Side-chain substitutions in a minibinder directed at ABC-three component system middle component 6

The target was ABC-three component system middle component 6 from Bacillota, or possibly one domain of it, with the sequence: MIINIDREPKYSLYYIGGIILELLNKNHKISIENLYKNVKVMIDENLHIDFLYYSLDWLYILSLIKVNENKVMLC

The starting design was an 86-residue helical minibinder with the sequence: SKRRRRFRRFLRRIRRTARRDLRRVRRSGSEEEERALERAMTLFVRAIRERYGSDAHAERAAEFGLSPEEKERALQELADEIEALL

Here is the predicted structure of the unmutated complex.
Amino acid sequence: MIINIDREPKYSLYYIGGIILELLNKNHKISIENLYKNVKVMIDENLHIDFLYYSLDWLYILSLIKVNENKVMLC
Amino acid sequence: SKRRRRFRRFLRRIRRTARRDLRRVRRSGSEEEERALERAMTLFVRAIRERYGSDAHAERAAEFGLSPEEKERALQELADEIEALL
Repeated sequence: MIINIDREPKYSLYYIGGIILELLNKNHKISIENLYKNVKVMIDENLHIDFLYYSLDWLYILSLIKVNENKVMLC
Repeated sequence: SKRRRRFRRFLRRIRRTARRDLRRVRRSGSEEEERALERAMTLFVRAIRERYGSDAHAERAAEFGLSPEEKERALQELADEIEALL
């Protein structure tokens, strides 16, 4: 997938990643399905799930999250 | 190693993207988007710093060809640079 660098800031990995971190601060363990639902409500109901996965990959590489049995948690 | 170089290149891209996106949103005139992006970046910095010295990093550092200390230093440097933009 080619990411459009002229896309609005709300589609950036920082923006999406920040939302994910905020949700995890409020709820320590969230399913990927519920995380996606919440992110769409906050950004764009038509947000493709790939943007969620790209953001999760960034957070994983940075060692900020872990994924266990389809649940996302803060490290 | 190639994995170490890829990891360092990834962090440089993150830094460049942060600077670019902040400049863009600040130029746009949208105070709501600017506050949201700055909050997101603040959360990133806080998350990185709160994990300082965590044993959770050791296993993942090896995935990128890094010692735990090398990964920790690189992440704290990233946090410093993002914080300086805010």

The site was largely helical. Target residues Y14, W58, I61, L62 and L64 formed a hydrophobic surface, bordered by the polar loop residues D6, R7, S12 and S63 and by the acidic E22 and D57. Binder helices 1 and 2 covered much of this surface, helix 3 lay against target Y60, S63 and C75, and helix 4 reached target Y14 and residues I61 to S63. All structures and outcomes described here were inferred from computational predictions, and none was measured. Each mutant was made from the best design then available, called the template, and compared with it.

The first mutant, D21L in binder helix 1, was predicted to improve binding. The aspartate had only grazed target S12, whereas the leucine rested against target R7, P9 and S12. A nonpolar side chain probably suited the proline ring and the aliphatic part of the arginine better than a short carboxylate, which is costly to withdraw from water. D21L was carried forward into the template.

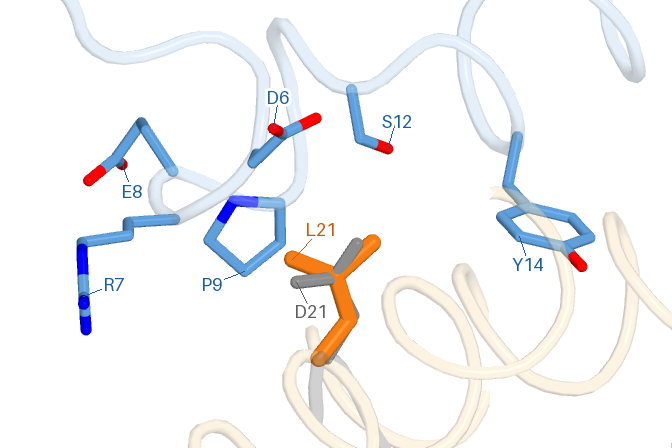
D21L beside target R7, P9 and S12, with the old side chain in gray, the new one in orange and target residues in blue. Here and below, any dashes link polar atoms that lie close in one sampled model; the text counts only contacts that most of the models share.

Against this template, I14H in helix 1 was predicted to bind far more weakly. The isoleucine had lain against target Y14, W58 and L62. Histidine kept the backbone hydrogen bond to Y14 but retained packing only with W58, and binder F10 also lost its contact with target L62. The polar imidazole seemed a poor match for this hydrophobic cluster, and a new salt bridge from binder R20 to target D6 did not make up the difference. Isoleucine was retained.

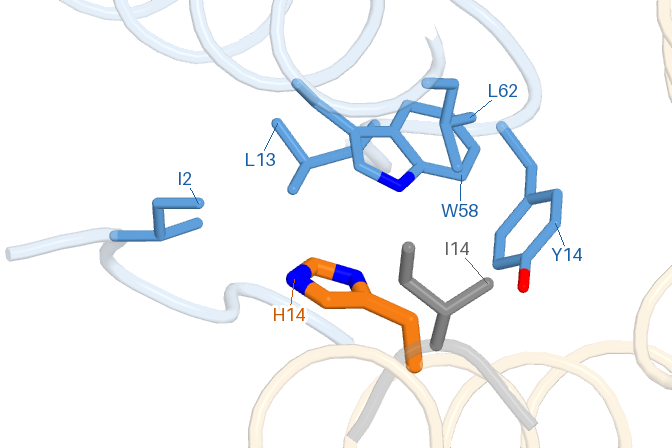
I14H with target Y14, W58 and L62.

The computed effect of L21K, again in helix 1, was a large impairment. Lysine touched target D6, hydrogen-bonded to its backbone and stayed beside S12, but it gave up the leucine's contacts with target R7 and P9. Since leucine had now outperformed both an acidic and a basic residue, the position appeared to reward nonpolar packing over charge of either sign. The template kept its leucine.

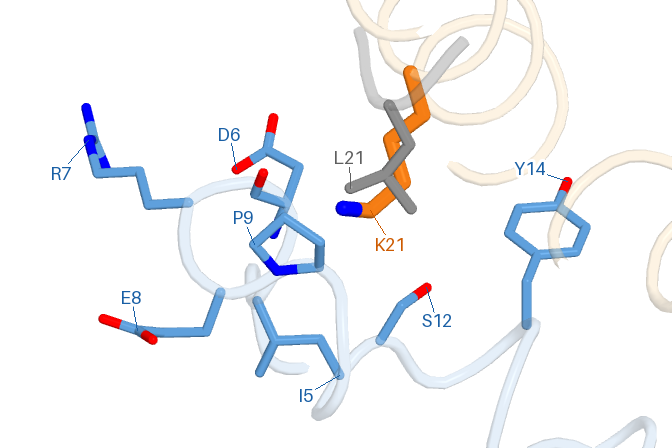
L21K with target D6, R7, P9 and S12.

As far as predicted binding went, F7L in helix 1 was detrimental. The phenylalanine ring had leaned on target I61, which the smaller leucine scarcely reached, and binder L21 lost contact with target R7. Hydrophobic character alone was apparently insufficient where the side chain also needed reach. The mutation was discarded.

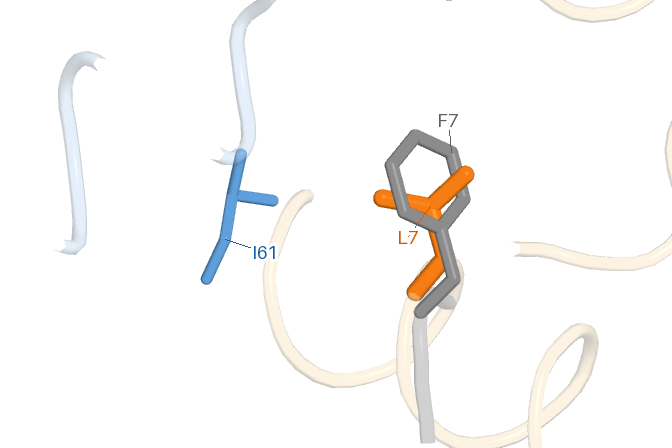
F7L with target I61.

The helix 4 mutation I82V left modelled binding about the same. Isoleucine had contacted target Y14, while valine, shorter by one carbon, only brushed it. This contact probably contributed little, perhaps because helices 1 and 2 of the binder also covered the tyrosine. I82 stayed in the template.

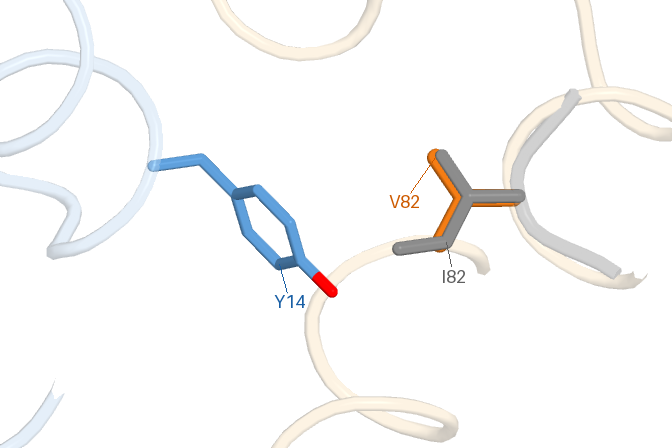
I82V with target Y14.

Compared with the template, R15A in helix 1 gave much weaker predicted binding. Neither arginine nor alanine made more than a glancing contact with target Y14, so the local contacts did not explain the result. Elsewhere, binder F10 parted from target L62, binder L21 from target R7, and binder E63 lost its hydrogen bond to target Y60, while binder R20 gained a salt bridge to target D6. The arginine may have supported the binder's own fold or placement, and it was retained.

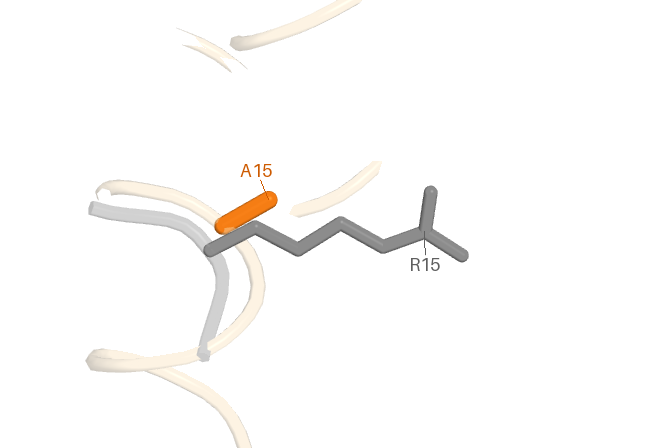
R15A, with no target residue near enough to be drawn.

For K71F in helix 4, the prediction was an improvement. Lysine had hydrogen-bonded to the backbone of target I61 and to target S63, and phenylalanine replaced these bonds with packing against target L62 and S63. Binder H57 now hydrogen-bonded to S63, and binder L78 came into contact with L62, although binder R51 no longer packed against target C75. The gain plausibly came from covering more nonpolar surface while the serine still had a polar partner. K71F joined D21L in the template.

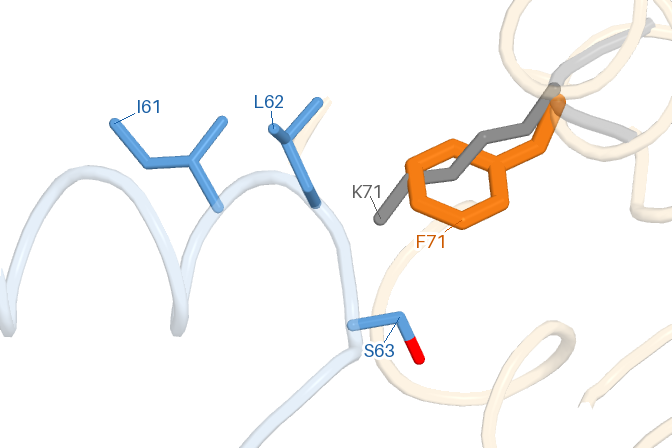
K71F with target I61, L62 and S63.

In terms of expected binding, L75F, one turn further along helix 4, was strongly detrimental. Leucine had contacted target L62, and phenylalanine reached S63 as well. However, binder F71 and L78 both lost contact with L62, and the hydrogen bond from binder H57 to S63 disappeared. A second ring so close to F71 probably crowded its neighbours, costing more than its own added contact supplied. The template was unchanged.

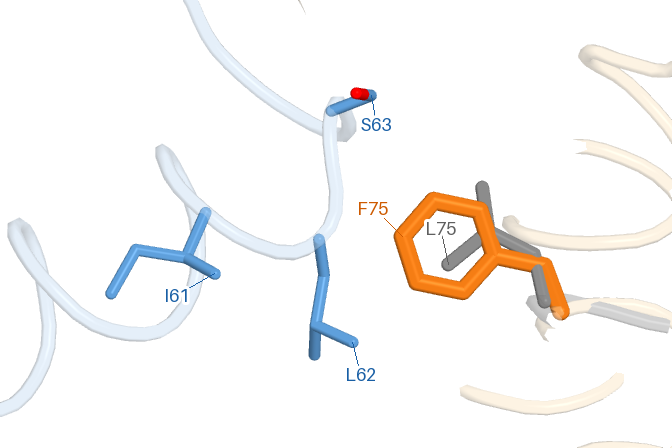
L75F with target I61, L62 and S63.

In helix 3, A56K was predicted to worsen binding greatly. Alanine had sat against target C75, whereas lysine lost that contact and only skimmed target S63. The close approach allowed by a methyl group was probably unavailable to a long, charged side chain, which found no acidic partner on the target in return. Alanine was kept.

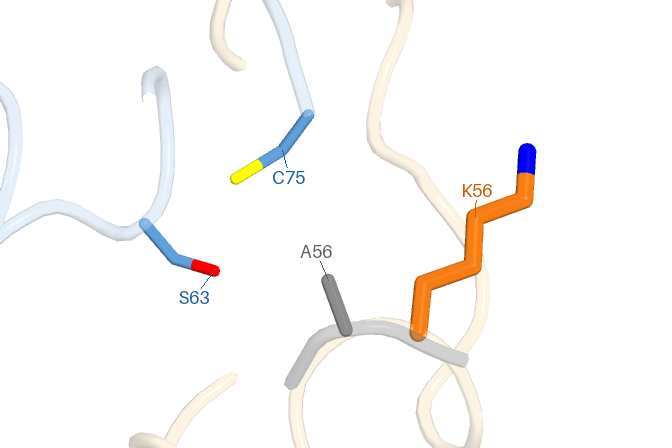
A56K with target S63 and C75.

Set against the template, F44L in helix 2 was roughly equivalent in predicted binding. Phenylalanine had contacted target Y14, L62 and L64, while leucine kept Y14 and met W58 instead. Contacts from binder T17 to target D6 and from binder F71 to target L62 were also lost. This part of the hydrophobic surface seemed able to accept another sizeable nonpolar residue without requiring a ring. With no gain, F44 remained.

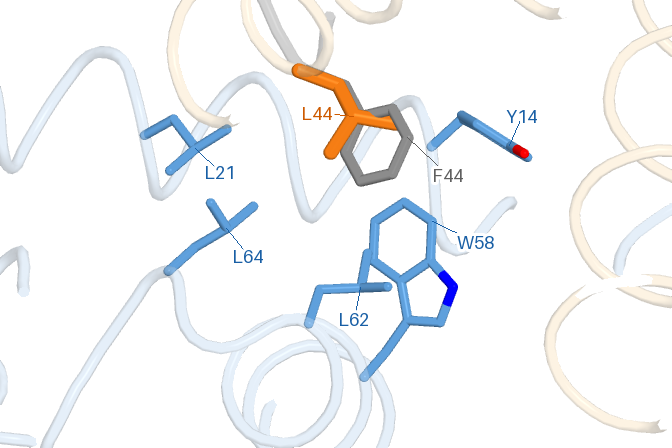
F44L with target Y14, W58, L62 and L64.

The modelled effect of R60W in helix 3 was a severe impairment. Tryptophan preserved the arginine's packing against target Y60 and a hydrogen bond to its backbone, but exchanged contact with target S63 for I61. Binder F7 lost its own contact with I61, and the hydrogen bonds from binder R51 to the target C75 backbone and from binder H57 to target S63 were broken. The rigid indole probably disturbed an arrangement that the flexible arginine had accommodated. The mutation was not adopted.

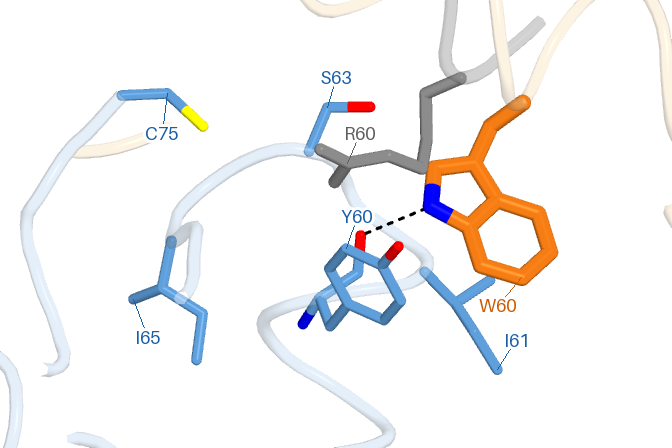
R60W with target Y60, I61, S63 and C75.

Where predicted binding was concerned, L75Q in helix 4 was neutral. Glutamine traded the leucine's packing against target L62 for a hydrogen bond to that residue's backbone, and binder R24 gained a salt bridge with target E8. Read alongside L75F, this suggested that the position tolerated polarity more readily than aromatic bulk. The template retained leucine.

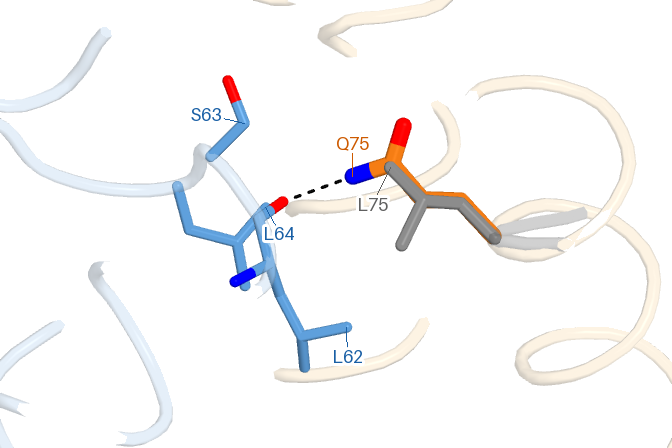
L75Q with target L62, S63 and L64.

The helix 2 mutation A47N worsened computed binding. Alanine had fitted against target L21 and L64, but asparagine kept only the former contact, and binder R51 lost its hydrogen bond to the target C75 backbone. An amide beside leucine side chains would find little to satisfy its hydrogen-bonding groups, which may account for the loss. The mutant was set aside.

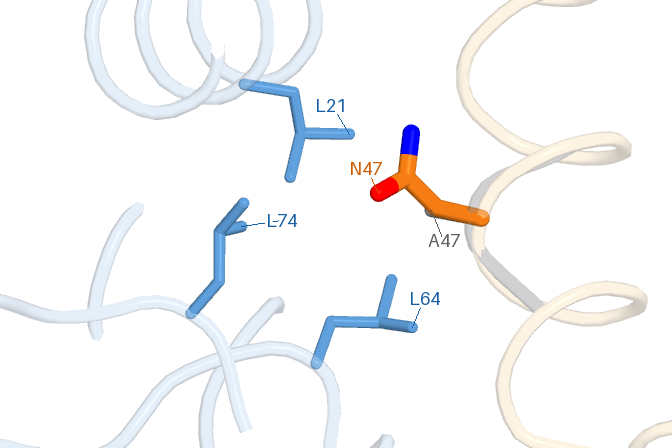
A47N with target L21, L64 and L74.

Relative to the template, F10R in helix 1 was predicted to bind more strongly. Phenylalanine had lain against target W58, I61 and L62. Arginine kept the I61 contact and formed a salt bridge with target D57, probably suiting the edge of the hydrophobic surface because it has both an aliphatic stem and a charged tip. Other contacts shifted and may have contributed. Binder F44 gained target G17 and L21 while losing L64, binder E63 settled against target Y60, and binder T17 and L21 left target D6. F10R was added to D21L and K71F in the template.

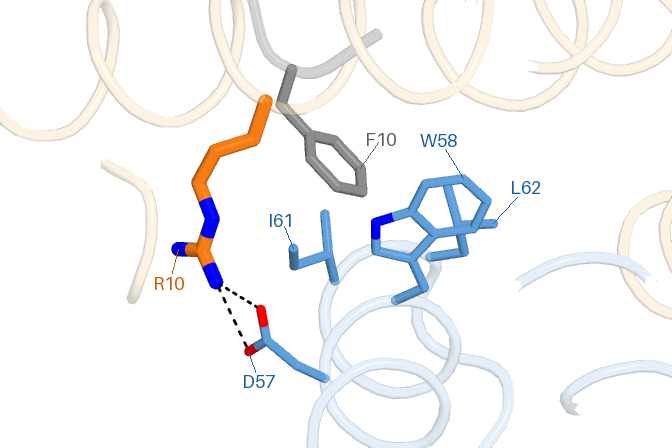
F10R with target D57, W58, I61 and L62.

For A47F in helix 2, the prediction was essentially no change. Phenylalanine maintained the alanine's contacts with target L21 and L64 and extended to target N25 and L74, without evident benefit. Because so large a residue was tolerated, the earlier loss with asparagine more likely reflected polarity than size. Alanine stayed in place.

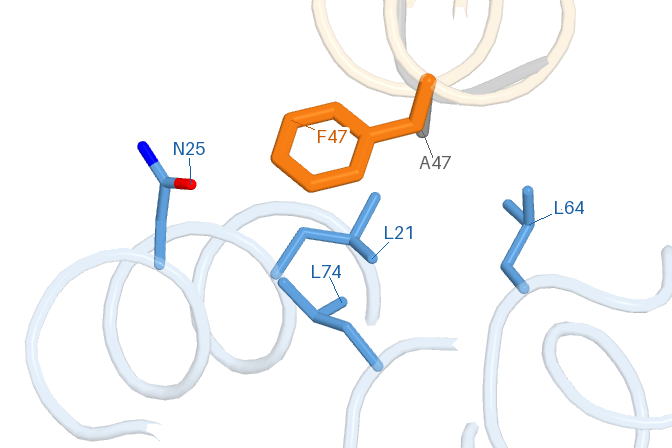
A47F with target L21, N25, L64 and L74.

As for modelled binding, F44T in helix 2 was detrimental. In this template phenylalanine spanned target Y14, G17, L21, L59 and L62, whereas threonine rested only against W58. Contacts were also lost between binder T17 and target W58, binder L43 and target G18, and binder A47 and target L21. Given that leucine had been tolerated in an earlier template, threonine was probably too small, too polar or both. The mutation was discarded.

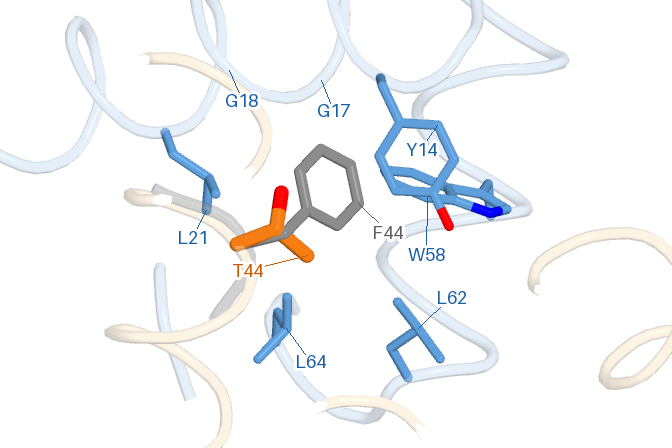
F44T with target Y14, G17, L21, W58 and L62.

The best design overall carried D21L, K71F and F10R. It had a confidently modelled interface and was predicted to bind far better than the starting design. Its sequence was: SKRRRRFRRRLRRIRRTARRLLRRVRRSGSEEEERALERAMTLFVRAIRERYGSDAHAERAAEFGLSPEEFERALQELADEIEALL

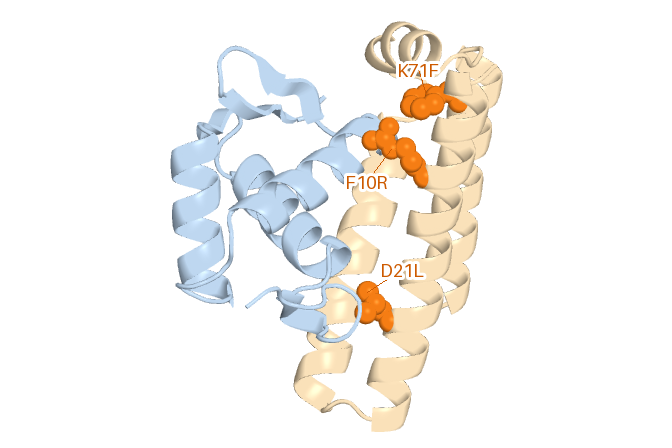
The final complex, with the target in pale blue, the binder in pale orange and the side chains introduced by F10R, D21L and K71F as orange spheres.

Taken together, the predictions favored a binder that covered the target's hydrophobic surface with nonpolar side chains of suitable size. These were isoleucine at binder position 14 against target W58 and L62, phenylalanine or leucine at 44 beside target Y14, and phenylalanine at 7 to reach target I61. Nonpolar residues were also preferred at the margins, with leucine at binder position 21 near target S12 and phenylalanine at 71 beside target S63. Charge was favored at binder position 10, where arginine paired with target D57. Binder position 47 accepted a small or a large nonpolar residue, 75 accepted leucine or glutamine, and 82 accepted isoleucine or valine.

The predictions disfavored the polar replacements tried at binder positions 14, 44 and 47, and charge of either sign at 21. They also weighed heavily against added bulk near target S63 and C75, where lysine at binder position 56, tryptophan at 60 and phenylalanine at 75 each fared far worse than the original alanine, arginine and leucine. Finally, they favored keeping binder R15, even though it made almost no contact with the target.